A single cysteine, the only one in the chain, sits in a helix at the site in question on this Photorhabdus bacteriocin immunity protein. The binder is a helical minibinder of 68 residues. All structures and outcomes here are computed predictions, with no experiment behind them.

Target: MIEFTQVQIDKFNKLEKDEFIEKMKNQILSEHADLVPEHESLSHRLKAAYDYLLELNFQEQNMLQSYLYLVAFNPNFQYASSIKSALESPGQKPEQQFKDCLSIAKNKMNRRR

Starting binder: NEVENYSEEEVRFYAAGLGYYVPKVLKSGNKKAKKELKKVMKKLQTDDLKEYKKAVAELERIIRRYLN

Here is the predicted structure of the unmutated complex.
Amino acid sequence: MIEFTQVQIDKFNKLEKDEFIEKMKNQILSEHADLVPEHESLSHRLKAAYDYLLELNFQEQNMLQSYLYLVAFNPNFQYASSIKSALESPGQKPEQQFKDCLSIAKNKMNRRR
Amino acid sequence: NEVENYSEEEVRFYAAGLGYYVPKVLKSGNKKAKKELKKVMKKLQTDDLKEYKKAVAELERIIRRYLN
């Protein structure tokens, strides 16, 4: 069993975070730059959103990515504010609440052909 | 449409779920889809809940049209 110090764990988390945010920024801008307002603040917005999701204990990369795309496209944070209110509601883990939202949207969209 | 009957919390979560598909629609490279998405994303910035619900219904229709 390999044990890591808290300092080593913190460094791995920071490196992983920086790599993920840079990947997301580059991917979004390379394909969708004209839909993304305020390119100069994009890195900051993505970092702030990512830190928030980690505080809520999001762990799945596809859920993190989904949320960050929404933040990139919607600079007024309407989705983030609504998501924040619901994700912080008592009774369910925040990541599962977001997953349920995506599942509900998929099911409703398939019903409304 | 059913979206107009959602609570504010429900419609905002639905919009977030629909947003998951926005990159997938854009990946197709369809220029008409991109133009329609750009217009609806502006409408979603409203503070008026009734107008927001209309915009979400429009987003749903656009995704359904171009994702399938």

Each design changes the current lead, meaning the best binder so far. At first that is the starting sequence, which the model cannot place reliably on the target.

The model suggests that Thr46Pro/Tyr52Leu leaves affinity about where it was. Proline should stiffen a binder loop, and leucine replaces an aromatic ring in the third helix. The placement stays uncertain, so there are no contacts to interpret, and neither change is kept.

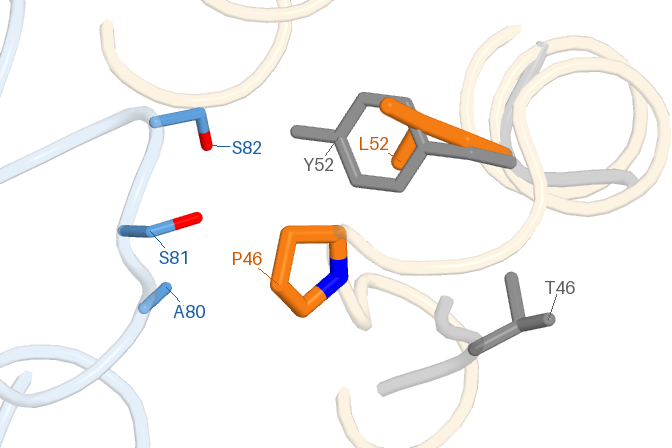
Thr46Pro/Tyr52Leu with target Ala80, Ser81 and Ser82, the old binder overlaid on the new pose, with old side chains gray, new ones orange and target residues blue. These views use one predicted model apiece and draw its polar contacts as dashes; a bond that most other predictions lack is treated as absent in the text.

In this model, Lys34Thr/Tyr52Leu/Leu67Arg appears to bind no better or worse. The changes fall in the second helix, third helix and tail, and again no dependable pose emerges. The starting sequence remains the current lead.

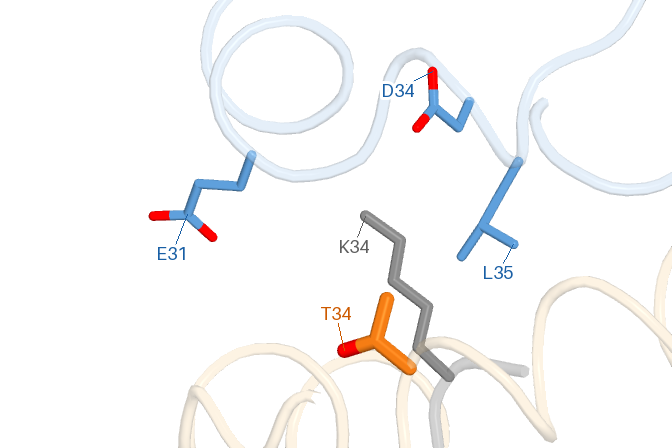
Lys34Thr with target Glu31, Asp34 and Leu35.

Phe13Tyr/Gly19Ile is predicted to bind tighter than the current lead. A defined pose appears, with the binder's first helix against the target. Tyr13 rests on target Ile83, Ala86 and the cysteine, Cys101, while Ile19 meets target Leu70, Phe73 and Asn74. Isoleucine offers this largely nonpolar patch a surface that glycine lacks, though the two changes cannot be credited separately. Both carry forward.

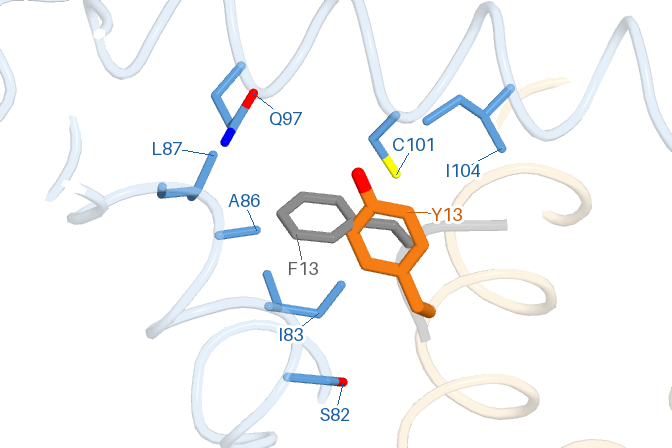
Phe13Tyr among target residues including Ile83, Ala86, Cys101 and Ile104.

The model suggests that Pro23Glu raises affinity. This first-helix position trades contact with target Phe73 for Tyr69, and accepts a like charge nearby in target Glu31. Removing a helical proline plausibly lets the helix seat better: binder Tyr13 gains target Ile104, binder Ala16 gains target Ile83, and binder Tyr21 hydrogen bonds to the target's Leu102 backbone. Some packing on target Met109 and Leu35 is lost, but the change is kept.

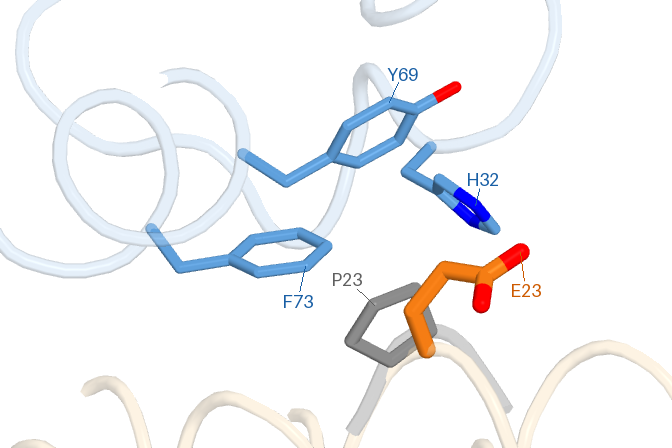
Pro23Glu with target His32, Tyr69 and Phe73.

In this model, Glu9Asn appears to weaken binding. Early in the first helix, Glu9 makes a backbone hydrogen bond with target Ser82, whereas asparagine only touches that serine. The lost bond or the lost charge may be responsible, and the change is dropped.

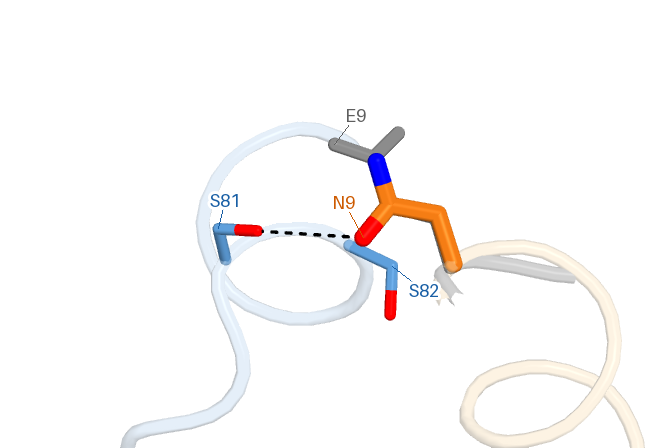
Glu9Asn with target Ser81 and Ser82.

Tyr13Leu/Ile19Ala/Gln45Asn is predicted to bind far more loosely than the current lead. All three side chains shrink, and the model can no longer settle on a pose. Previously Tyr13 covered the patch around target Cys101, Ile19 the one around target Phe73, and Gln45, in the second helix, touched target Pro37. Lost packing is the likely cause, and the design is discarded.

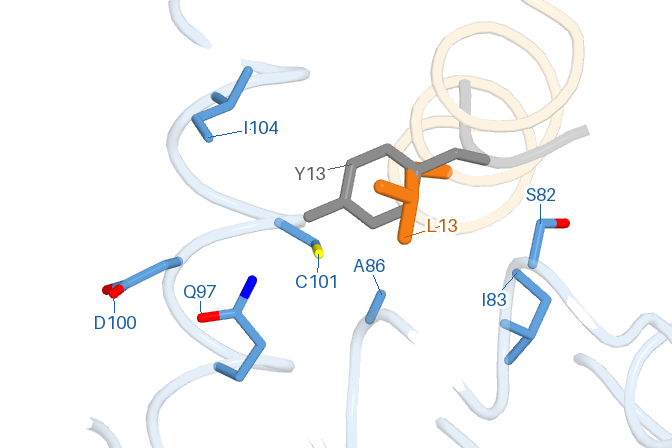
Tyr13Leu with target residues including Ser82, Ile83, Cys101 and Ile104.

The model suggests that Glu9Asp/Lys31Pro/Glu36Ala leaves affinity higher than before. The shorter Asp9 keeps the charge and the backbone bond with target Ser82, and adds a hydrogen bond to target Ser81. Binder Arg12 and Tyr21 also pick up target Ala80 and Met109, respectively. Positions 31 and 36, in the second helix, have no lasting contact before or after. Asp9 is thus the most visible explanation, although it is not tested alone. All three changes join the current lead.

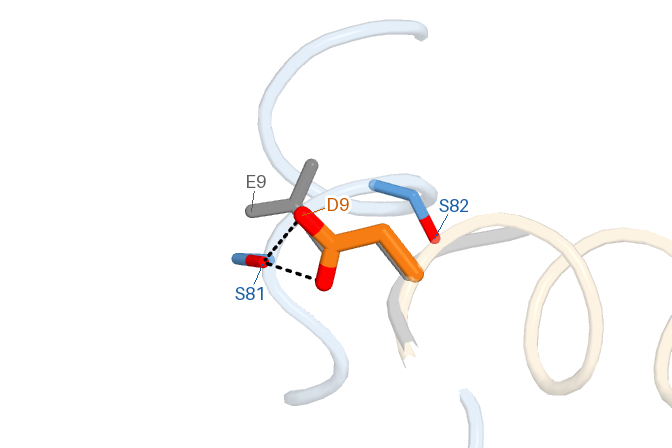
Glu9Asp with target Ser81 and Ser82.

In this model, Ile63Leu appears to improve binding. Either side chain reaches from the third helix to target Met109, so the contacts do not clearly explain the gain. Leucine generally suits a helix better and may adjust the fit. Elsewhere, binder Tyr21 gains packing on target Leu102 while binder Val22 leaves target Phe73. Leu63 is kept.

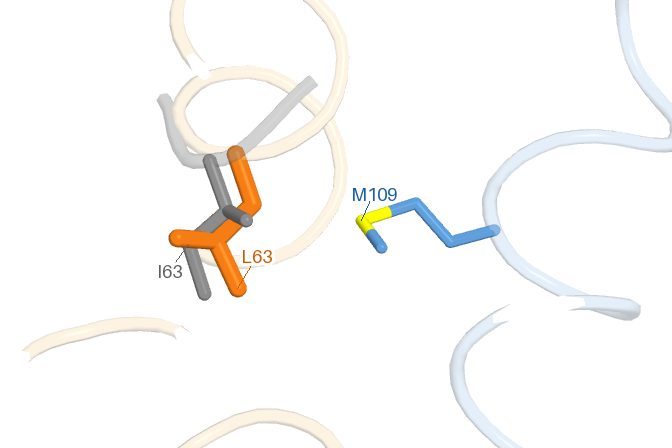
Ile63Leu with target Met109.

Tyr52Phe comes out on par with the current lead in predicted binding. This third-helix tyrosine only grazes target Asn74, and phenylalanine makes no consistent contact, so the hydroxyl seems to contribute little. Tyr52 stays.

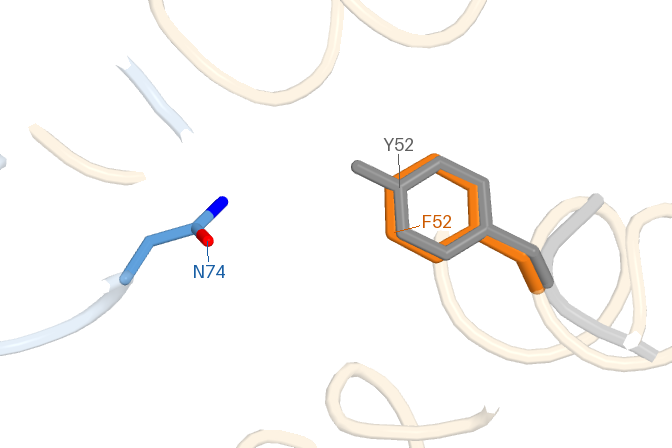
Tyr52Phe with target Asn74.

The model suggests that Tyr13Phe/Ile19Gly, which restores two starting residues, leaves affinity far lower. Phe13 holds target Ile83 and Cys101 and adds Ala86, but gives up Ser82 and Ile104. Gly19 just brushes target Leu70 and loses Phe73 and Asn74. Either loss could matter, and the pair is rejected.

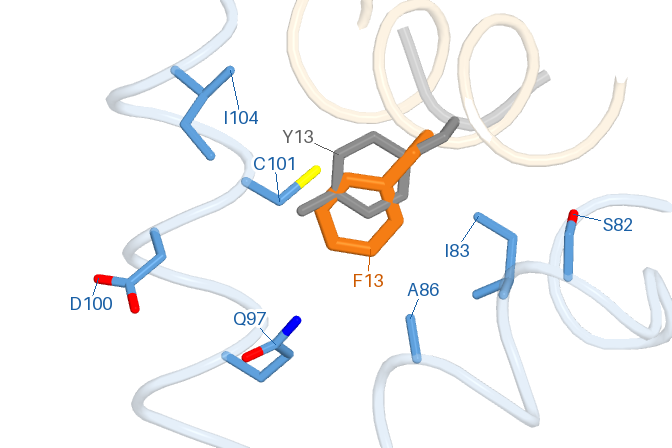
Tyr13Phe with target residues including Ser82, Ile83, Ala86, Cys101 and Ile104.

In this model, Arg12Pro/Tyr14Phe/Glu23Arg appears to make binding much worse. In the current lead, Arg12 touches target Ala80 and Glu23 touches target Tyr69, while Tyr14 lies against target Ala105 and Lys108 and hydrogen bonds to the Met109 backbone. Afterward no reliable pose remains. Proline may distort the first helix, but the missing hydroxyl and reversed charge are also suspects. None is kept.

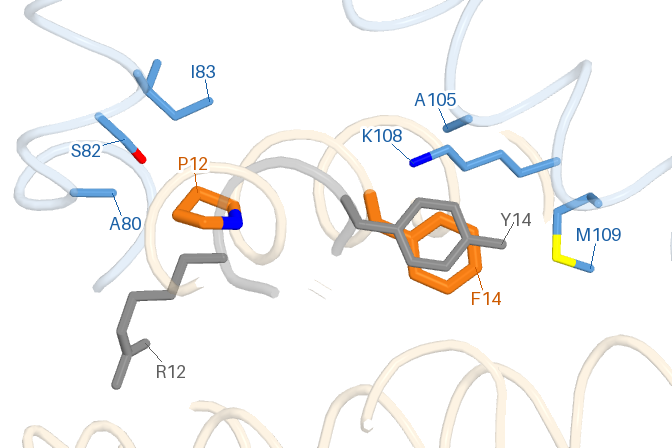
Tyr14Phe and Arg12Pro with target residues including Ala80, Ala105, Lys108 and Met109.

Tyr13Val is predicted to bind more loosely than the current lead. Valine still meets target Ser82, Ile83 and Cys101 but falls short of Ile104. Binder Asp9 also loses its bond to target Ser81, and binder Tyr21 its packing on target Leu102. Because this change comes alone, it argues that tyrosine's reach matters, and Tyr13 stays.

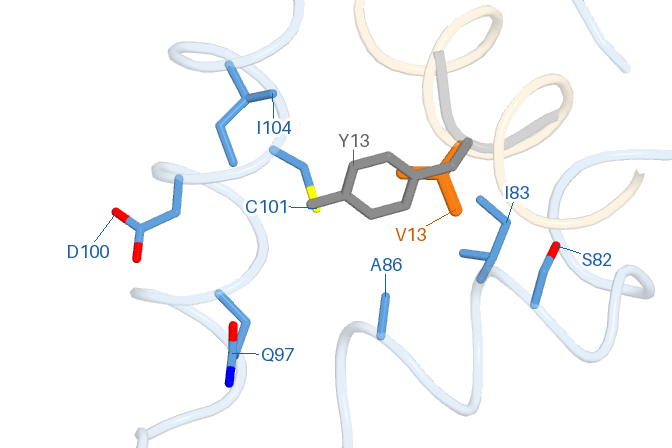
Tyr13Val with target residues including Ser82, Ile83, Cys101 and Ile104.

The model suggests that Tyr13Phe/Ile19Gly/Glu23Pro lowers affinity sharply. Phe13 again misses target Ser82 and Ile104, and Gly19 keeps only a glancing contact with target Leu70. Pro23 touches target Tyr69 and Phe73 and removes the like charge beside target Glu31, which evidently does not compensate. The current lead stands.

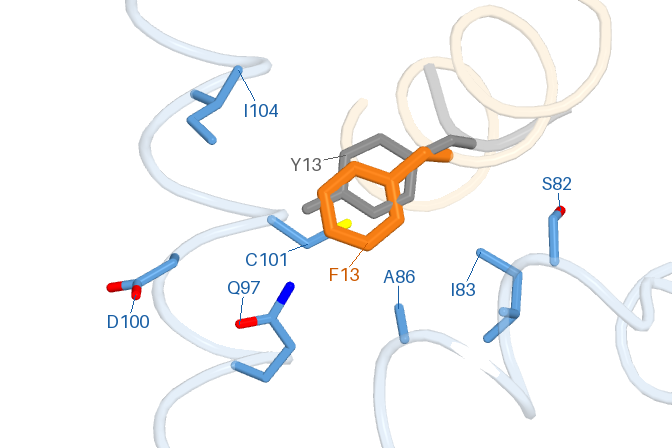
Tyr13Phe, from the triple change, with target residues including Ile83, Ala86 and Cys101.

In this model, Glu2Trp/Asp9Thr/Ala16Leu appears to leave the binder far worse at binding. Trp2, in the opening loop, replaces a salt bridge to target Arg112 with simple packing, and Thr9 lets go of target Ser81 and Ser82. Leu16 keeps alanine's contacts with target Phe77 and Ile83 and adds Leu70 and Cys101, yet binder Tyr13 shifts off target Ser82 and Ile104. The larger residue may crowd its neighbour, or the lost polar contacts may dominate. The design is set aside.

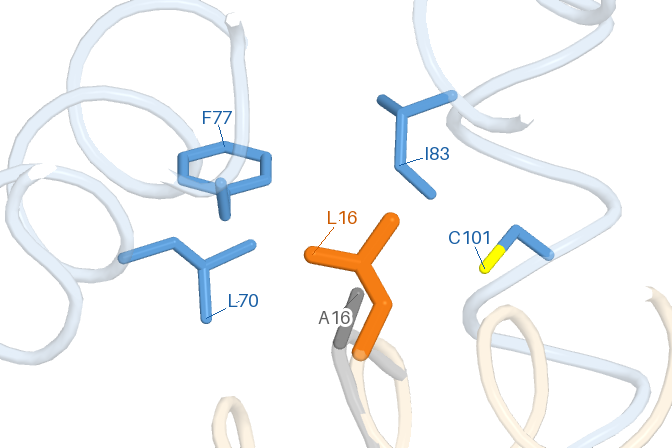
Ala16Leu with target Leu70, Phe77, Ile83 and Cys101.

Ile19Lys is computed to bind far more weakly than the current lead. Lysine retains target Asn74 but loses Leu70 and Phe73, probably because a charged, flexible chain suits those nonpolar side chains poorly. The disturbance spreads, with binder Tyr13 leaving target Ser82 and Ile83, and binder Met41 leaving target Leu35. Ile19 stays.

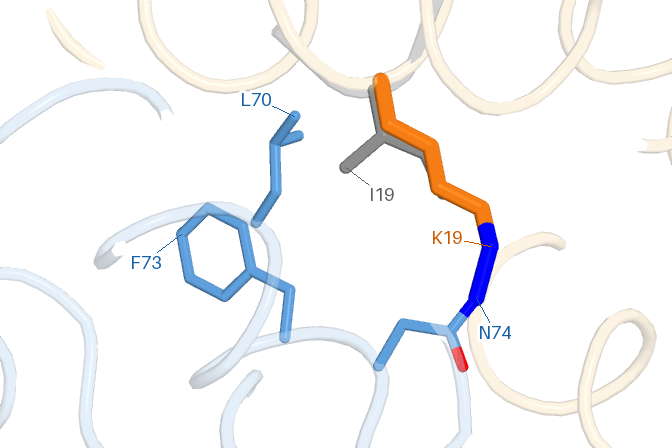
Ile19Lys with target Leu70, Phe73 and Asn74.

The model suggests that Asp9Glu/Tyr21His leaves affinity much lower than before. Glu9 keeps target Ser82 but loses the bond to Ser81. Further along the first helix, the smaller His21 still touches target Lys106 but loses both packing and hydrogen bonding with Leu102. Both losses plausibly contribute, and neither change is kept.

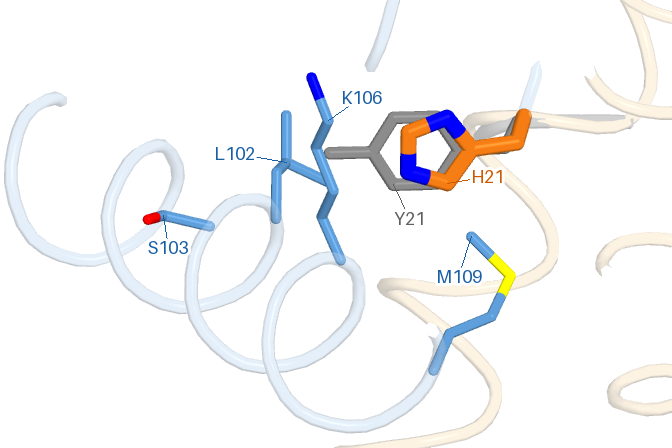
Tyr21His with target Leu102, Ser103, Lys106 and Met109.

The best design overall is the one reached with Ile63Leu. It carries Glu9Asp/Phe13Tyr/Gly19Ile/Pro23Glu/Lys31Pro/Glu36Ala/Ile63Leu, has a confidently modelled interface, and is predicted to bind far better than the start.

Its sequence: NEVENYSEDEVRYYAAGLIYYVEKVLKSGNPKAKKALKKVMKKLQTDDLKEYKKAVAELERILRRYLN

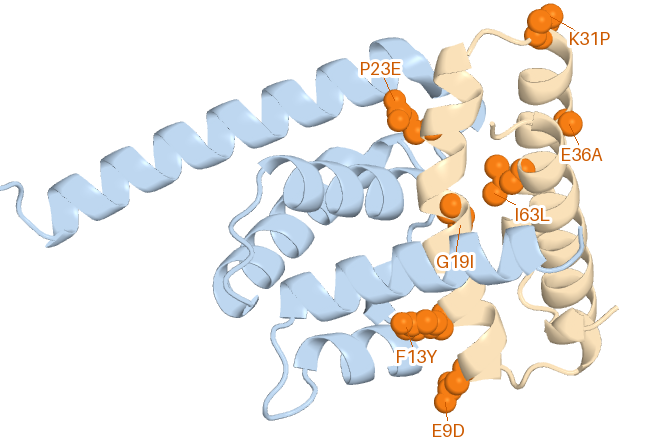
The whole final complex, with the target pale blue, the binder pale orange and side chains that differ from the start as orange spheres.

For this target, the predictions favor a binder whose first helix carries most of the interface. They prefer tyrosine at 13, spanning target Ser82, Ile83, Cys101 and Ile104, and a substantial nonpolar residue such as isoleucine at 19, against target Leu70 and Phe73. An acidic residue does best at 9, probably aspartate for its bond to target Ser81, and glutamate beats proline at 23. On the third helix, leucine is preferred to isoleucine at 63, beside target Met109.

With less certainty, since they change only in combination, the predictions also favor keeping binder Tyr14 and Tyr21 for their hydrogen bonds to the target backbone, a small residue at 16, and binder Glu2 opposite target Arg112. They argue against shrinking 13 or 19, placing lysine at 19, or putting proline in the first helix.